Biochemist: An arginine stands out at this site, a positive charge on a strand near a patch of leucines and phenylalanines. It belongs to a bacterial coenzyme Q-binding protein with a COQ10 START domain.

The target's sequence is: MTTDVLPATIDLHRPLKRATFELSTTAWLPQSVDEVFPFFGDAHNLDILTPPWLRFAILTPKPIPMHAGTLIDYRISLRGLPMRWRTRISLWEPNRRFVDEQLRGPYLEWIHTHTFEPLDGGTLMKDTVRYRVPGGGLVNRFFVQHDVERIFRYRLEALRRHFGCGPSPHDRDVAVRRLR

The starting 68-residue minibinder is: NDEEELKDESEYDALMFLVKLVKLALKYIDNDPELSEEEKEEFKKEFRRQLRRARARIRKLRRRMRRR

Folding the sequences together gives this model.
């Protein structure tokens, strides 16, 4: 049990070493799920959603058939550090949900769930990322949370641009919380 | 094997990212207006520990990866 009766010098590092964080966003898109979901069936559409400062490039040759088990390799730059990222699609449920997870990259854990539900003639799309960072909660507080928030805010704006809509009352902005 | 190689490469990338971030923190933390002097010293102590551990682990990984 983590307790609130820690010494006067804050031991910020004990729970932070084990910390898992969840980033979440919700975007409502005016198109139906049948129109929205296929956008994600072409992995190269990640180029549209990924901020330019990440210098993102997919390395896996076309075509990339999307199903559970699919592997996608790409290159990114995080704060000027170039690296390879390998993702696996661990779940693929057309028009409902898919999950991707990091197999190689800068995180200790990165699991991204995408859900799609009909709402008000359109689609309620939710992104949830469960992640753990090297250096734990201290590194998250100073750097990584800011970085991932910026990335997902860009993604929200890119989705709106692509699907031709502005913000909706159904939207929920990027939020990060500690899970453990 | 390929799975073991992937894990080593992923750990290396994560540690290199960590080293970069910790070096930035140590360079600029004294200028953070939101931190008390006690917090600055405590966080610098932890960042230095992380840097030492990360660098040691990187050296070990480099040796193992070269043998392949």
């Amino acid at each position: 049990m983590t307790t609130d009766v820690l010494p006067a010098t804050i031991d910020l590092h004990r729970p932070l070493k084990r910390a898992t964080f969840e980033l979440s966003t919700t975007a409502w898109l005016p198109q139906s799920v049948d129109e929205v979901f296929p956008f994600f069936g072409d992995a190269h559409n990640l180029d549209i959603l990924t901020p330019p400062w990440l210098r993102f490039a997919i390395l896996t040759p076309k075509p990339i058939p999307m199903h559970a088990g699919t592997l996608i390799d790409y290159r990114i730059s995080l704060r000027g550090l170039p690296m390879r990222w390998r993702t696996r699609i661990s779940l693929w449920e057309p028009n409902r949900r898919f999950v991707d997870e990091q197999l190689r990259g800068p995180y200790l854990e990165w699991i991204h769930t995408h859900t799609f539900e009909p709402l008000d003639g359109g689609t309620l799309m939710k992104d949830t990322v469960r992640y753990r960072v090297p250096g734990g909660g201290l590194v998250n507080r100073f750097f990584v949370q800011h970085d991932v928030e910026r990335i997902f805010r860009y993604r929200l704006e890119a989705l709106r641009r692509h699907f031709g809509c502005g913000p909706s009352p159904h939207d929920r902005d990027v939020a990060v919380r500690r899970l453990r | 094997n390929d799975e073991e190689e992937l894990k080593d490469e992923s750990e290396y990338d994560a540690l290199m990212f960590l080293v970069k971030l910790v070096k930035l923190a140590l360079k600029y933390i004294d200028n953070d207006p939101e931190l008390s002097e006690e917090e600055k010293e405590e966080f610098k102590k932890e960042f230095r520990r992380q840097l030492r551990r990360a660098r040691a682990r990187i050296r070990k990984l480099r040796r193992r990866m070269r043998r392949r």

How do they meet?

Structural biologist: The binder's first helix runs from that arginine, target R104, past P106 to F143, while its second helix covers target L138 and F142. All structures and binding changes here are computed, not measured. Each step is compared with the incumbent, the best design so far.

Biochemist: So if I introduce E9K and A14S into the binder, does predicted binding go down?

Structural biologist: No, it goes up, and this becomes the incumbent. Binder S14 rests against target P106 as alanine did, and binder F17 gains target M83. Yet K9 replaces a salt bridge to target R104 with a like charge, so the contacts don't readily explain the gain, and neither mutation can take sole credit.

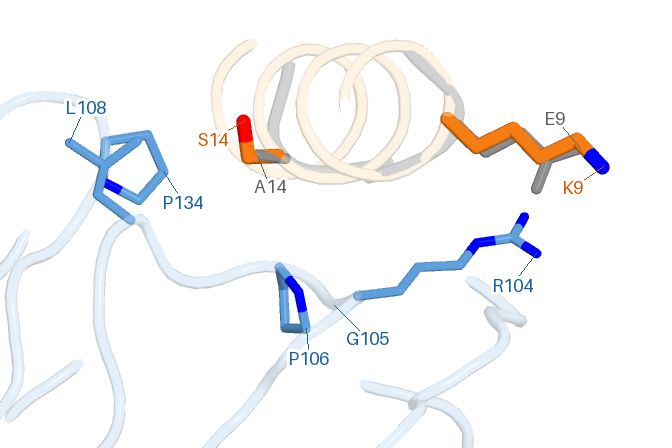
E9K and A14S near target R104 and P106, with old side chains gray, new ones orange and target residues blue. These views use one predicted model apiece and draw its polar contacts as dashes; the description keeps to bonds found in a majority of the models.

Biochemist: If we swap in S14I and E42Y, does the modelled binder hold on any differently?

Structural biologist: Yes, it loses hold badly, with no reliable placement. Binder E42 had no lasting contact, whereas S14 sat against target P106. A branched isoleucine may not fit there, though the tyrosine could contribute.

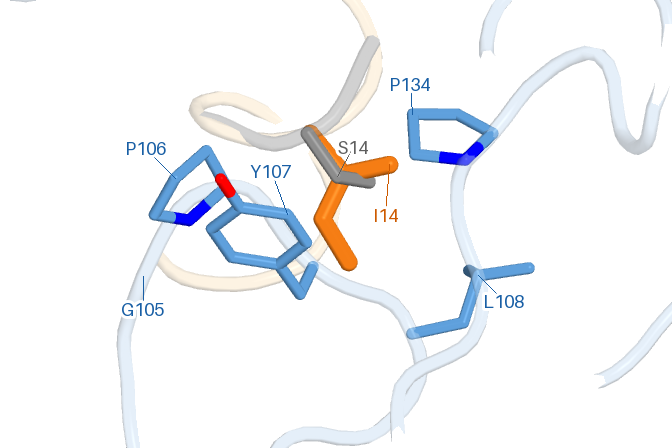
S14I beside target G105, P106 and Y107.

Biochemist: What happens to binding with S10P and S14K?

Structural biologist: It likely falls steeply, and the pose becomes uncertain. Binder S10 touched target R104 and hydrogen-bonded to the G105 backbone. Proline lacks that hydroxyl and strains helices, while lysine may crowd target P106.

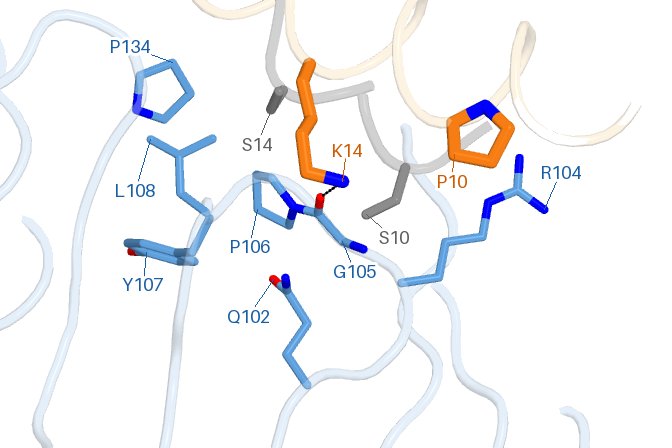
S10P and S14K near target R104, G105 and P106.

Biochemist: Would K9E, F43H and F47D tighten or loosen the predicted grip?

Structural biologist: Loosen it greatly, leaving no trustworthy pose. K9E merely restores the starting residue, so suspicion falls on the other mutations. Both phenylalanines covered target L138 and F142, a greasy surface poorly suited to polar replacements.

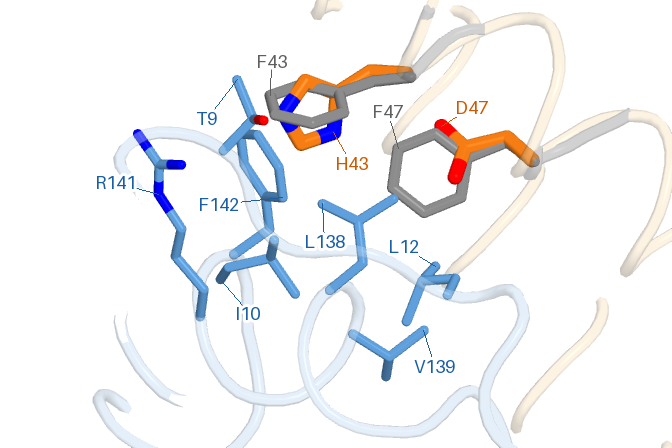
F43H and F47D, laid onto the earlier pose, near target L138 and F142.

Biochemist: If I introduce F17N and L18Y, does predicted binding drop?

Structural biologist: Yes, sharply, and the binder finds no convincing position. Its F17 nestled among target L78, L81, M83, P106 and V144, which small, polar asparagine probably cannot cover. Tyrosine may also be too bulky where binder L18 met target P134.

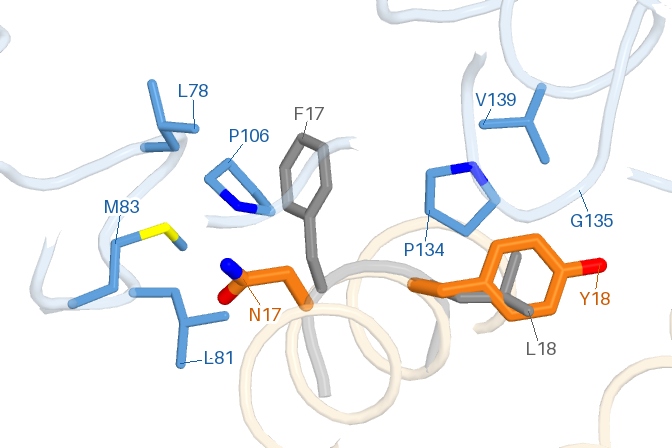
F17N and L18Y, laid onto the earlier pose, near target L78, L81 and P134.

Biochemist: With F17M and L18G, does the modelled hold change?

Structural biologist: Yes, it is far weaker, again without a dependable pose. Methionine is hydrophobic but lacks the flat ring. Glycine removes the side chain that met target P134 and destabilizes helices, so either mutation could be responsible.

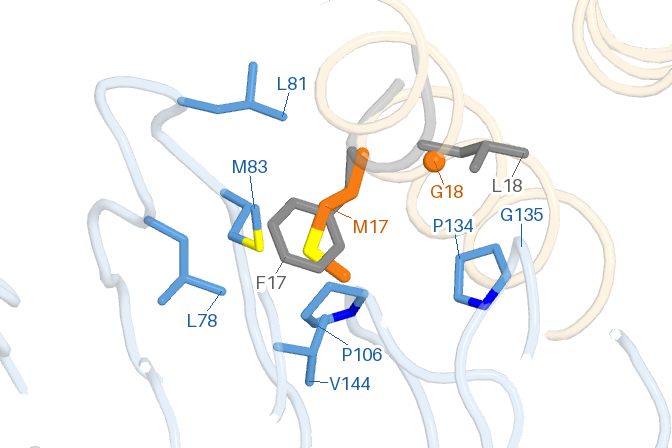
F17M and L18G near target L81, P106 and P134.

Biochemist: What happens to binding with M16L, F17Y and D32N?

Structural biologist: It likely goes up, and this becomes the incumbent. Binder Y17 keeps a ring against target L78, L81, P106 and V144, though M83 drops out. Binder L16 only grazes target L81, as methionine did, and N32 loses a faint touch on target F142. Elsewhere, binder S14 gains target P134 and binder I29 gains F142. That extra packing may help, but no mutation is isolated.

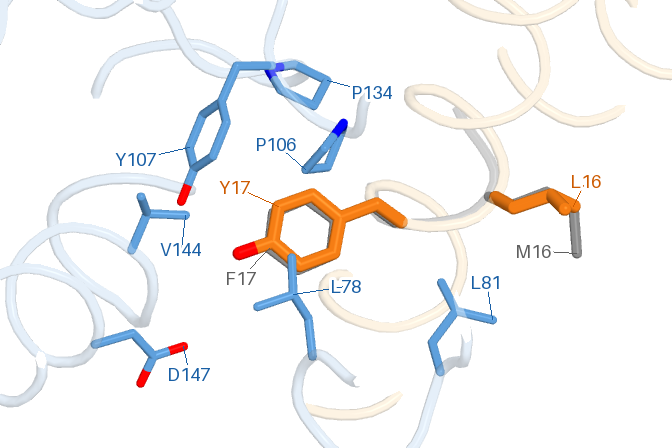
F17Y and M16L near target L78, L81, P106 and V144.

Biochemist: Would F43D with R55K tighten or loosen the predicted grip?

Structural biologist: Loosen it. Binder F43 lay against target L12, L138 and F142, while aspartate makes no lasting contact, and binder L35 also leaves F142. Position 55 stays off the target, so the lost ring is the likelier cause.

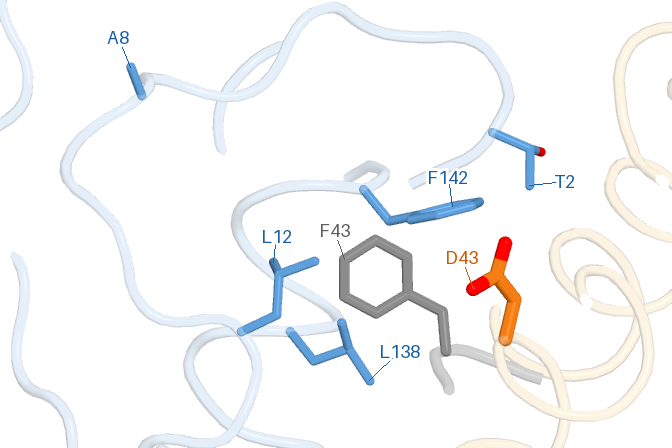
F43D near target L12, L138 and F142.

Biochemist: So if I introduce D2E, Y12L and F43D, does predicted binding go down?

Structural biologist: Yes, it drops. Binder positions 2 and 12 don't engage the target, and D43 retains only target L12. The pose shifts, bringing binder A25 onto target F142 and binder Y28 onto F143, apparently without making up for the ring.

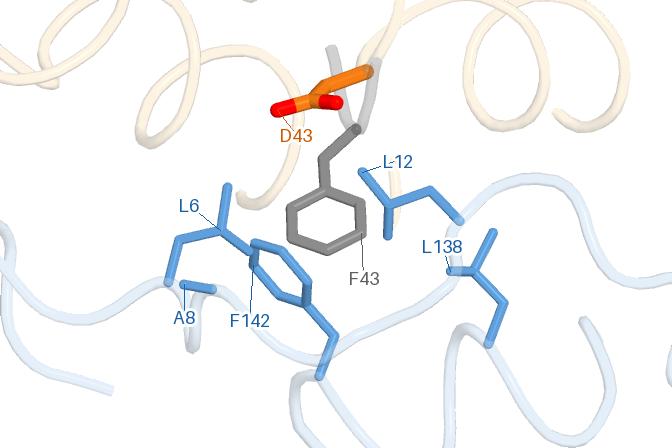
F43D with target A8, L12, L138 and F142.

Biochemist: If we swap in D2E and Q50M, does the modelled binder hold on differently?

Structural biologist: Not really, so the incumbent stays. Binder Q50 hydrogen-bonded to the backbone of target G135. Methionine gives that up but lies against G135, L138 and V139, plausibly an even trade. Binder E2 remains out of contact.

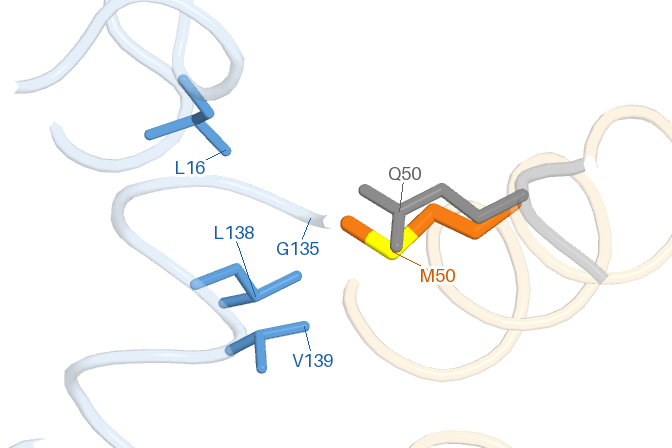
Q50M near target G135, L138 and V139.

Biochemist: What happens to binding when F43D joins Q50M?

Structural biologist: It likely goes down. Binder M50 again reaches target L138 and V139, but the pose shifts, D43 has no stable partner, and binder L35 leaves target F142. The methionine doesn't seem to replace the ring.

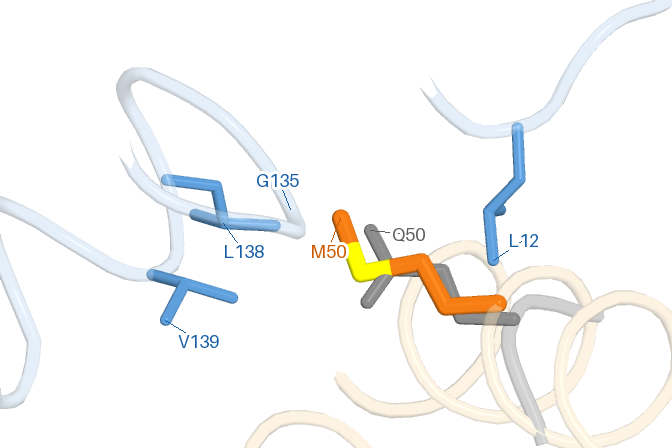
Q50M near target G135, L138 and V139, with the old binder laid onto the new pose.

Biochemist: Would Q50M with L51Y tighten or loosen the grip?

Structural biologist: Neither, likely. Binder M50 makes the same trade, and position 51 stays clear of the target with either residue. Binder L21 loses target V139, while binder R53 moves away from the like charge of target K17.

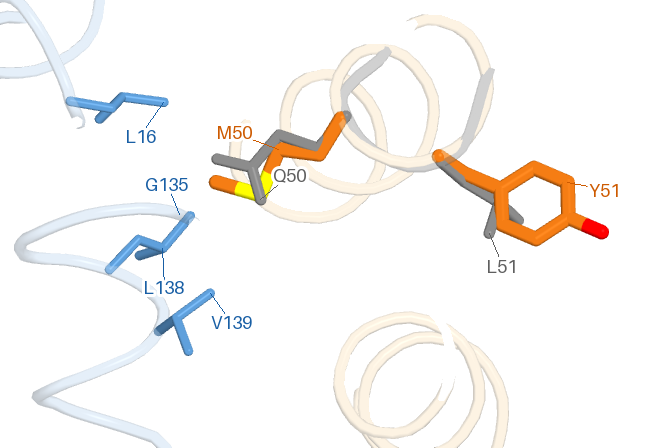
Q50M and L51Y, with target G135, L138 and V139.

Biochemist: If I introduce Y28H, N31E and F43D, does predicted binding go down?

Structural biologist: No, it holds steady, and the incumbent stays. This time binder D43 remains against target L138 and F142 and forms a salt bridge with target R141, which may offset losing the ring. Binder H28 and E31 make no lasting contact, so why aspartate settles differently here is unclear.

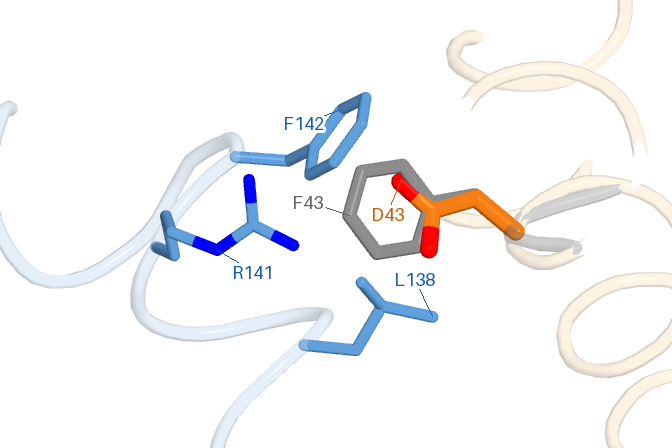
F43D near target L138, R141 and F142, with the old binder laid onto the new pose.

Biochemist: With D2E, Y12L and Q50M, does the modelled hold change?

Structural biologist: Not really. Binder M50 again exchanges its hydrogen bond to target G135 for nonpolar contact, and binder E2 and L12 sit outside the interface. That also points to F43D as the cost when it accompanied those two earlier.

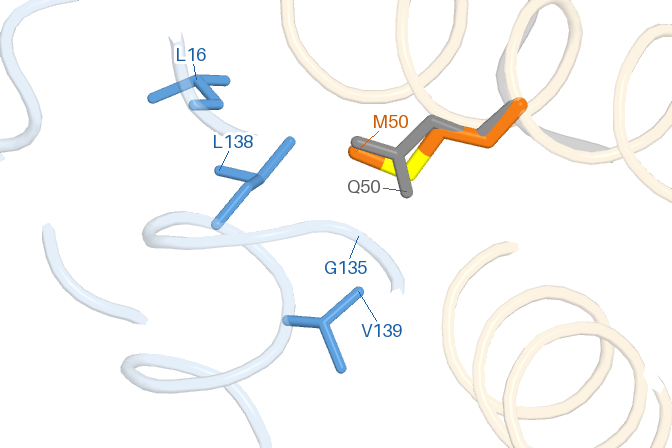
Q50M with target L16, G135, L138 and V139.

Biochemist: What happens to binding with D13N, L24K and E39R?

Structural biologist: It likely falls a long way. Binder N13 loses the salt bridge to target R104. Binder K24 still touches target F143 but brings a positive charge near target R79. Binder R39 gains hydrogen bonds to the target backbone at A8 and I10, as does S14 around P106, but these apparently cannot compensate.

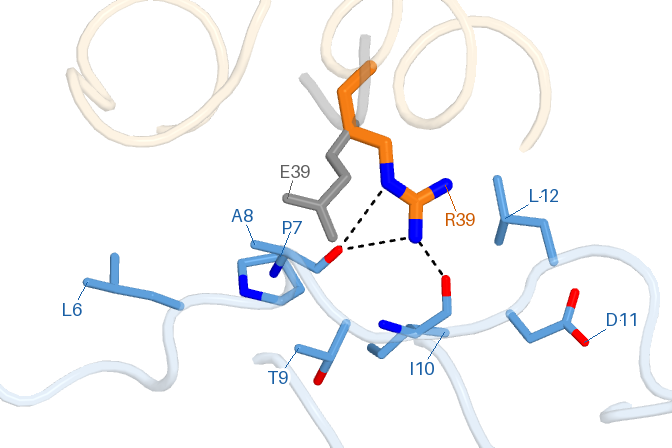
E39R near target A8, T9 and I10.

Biochemist: Would D2E with F43D tighten or loosen the predicted grip?

Structural biologist: Loosen it. Binder D43 only brushes target L12, with no bridge to R141. Binder A25 and Y28 move onto target F142 as L35 leaves it. Since D2E makes no contact and appears in neutral variants, F43D is probably responsible.

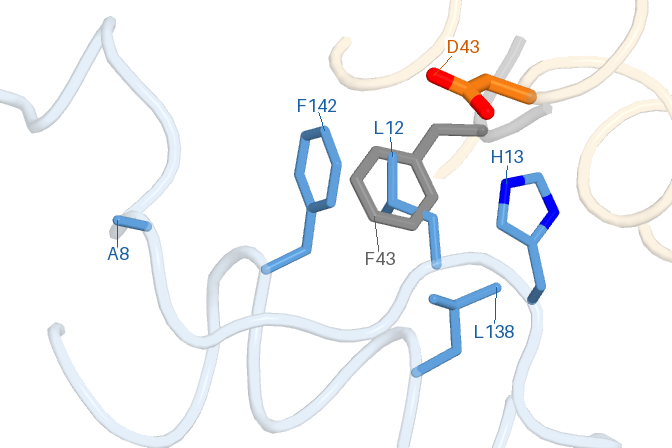
F43D beside target L12, L138 and F142.

Biochemist: So if I introduce E46I and F47I, does predicted binding go down?

Structural biologist: Yes, heavily. Binder E46 lay along target L16 and L138, and isoleucine reaches neither. Binder I47 keeps target L138 but loses F142, as do binder I29 and L35. Being hydrophobic seems insufficient without the right reach and shape.

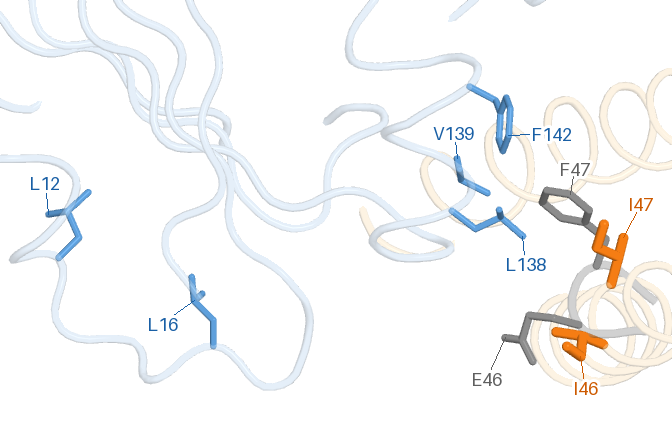
E46I and F47I near target L16, L138 and F142.

Biochemist: Which design comes out best overall?

Structural biologist: The incumbent carrying E9K, A14S, M16L, F17Y and D32N. It is predicted to bind better than the start, with a confidently modelled interface.

Its sequence is: NDEEELKDKSEYDSLLYLVKLVKLALKYIDNNPELSEEEKEEFKKEFRRQLRRARARIRKLRRRMRRR

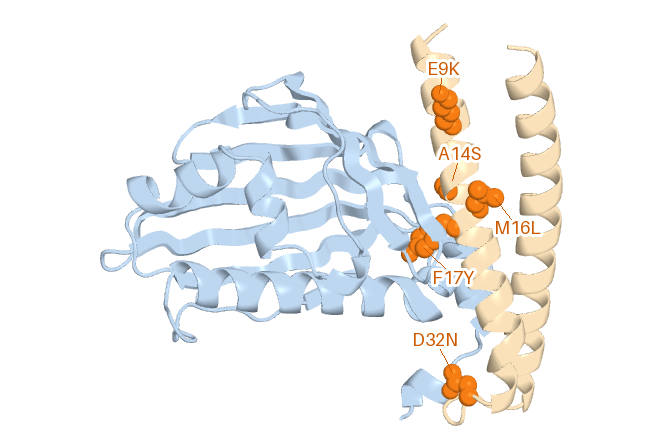
The final complex, with the target pale blue, the binder pale orange and side chains that differ from the start as orange spheres.

Biochemist: What does this target want from a binder?

Structural biologist: The predictions favor aromatic rings on its hydrophobic patches: tyrosine or phenylalanine at binder position 17, against target L78, L81, P106 and V144, and phenylalanines at 43 and 47, over target L138 and F142. Binder leucines 18, 21 and 24 continue that nonpolar face across target P134 and F143.

Near target R104 and P106, they favor keeping binder D13 for its salt bridge, S10 for its hydrogen bond and a small residue at 14. On the second helix, E46 is worth keeping, while 50 accepts glutamine or methionine.

They disfavor proline or glycine in the first helix's contact face, bulk at 14, lysine at 24 near target R79, and replacing the rings. Aspartate at 43 breaks even only when it pairs with target R141. Because the mutations come in groups, these preferences remain inferences, best supported at 43 and 50.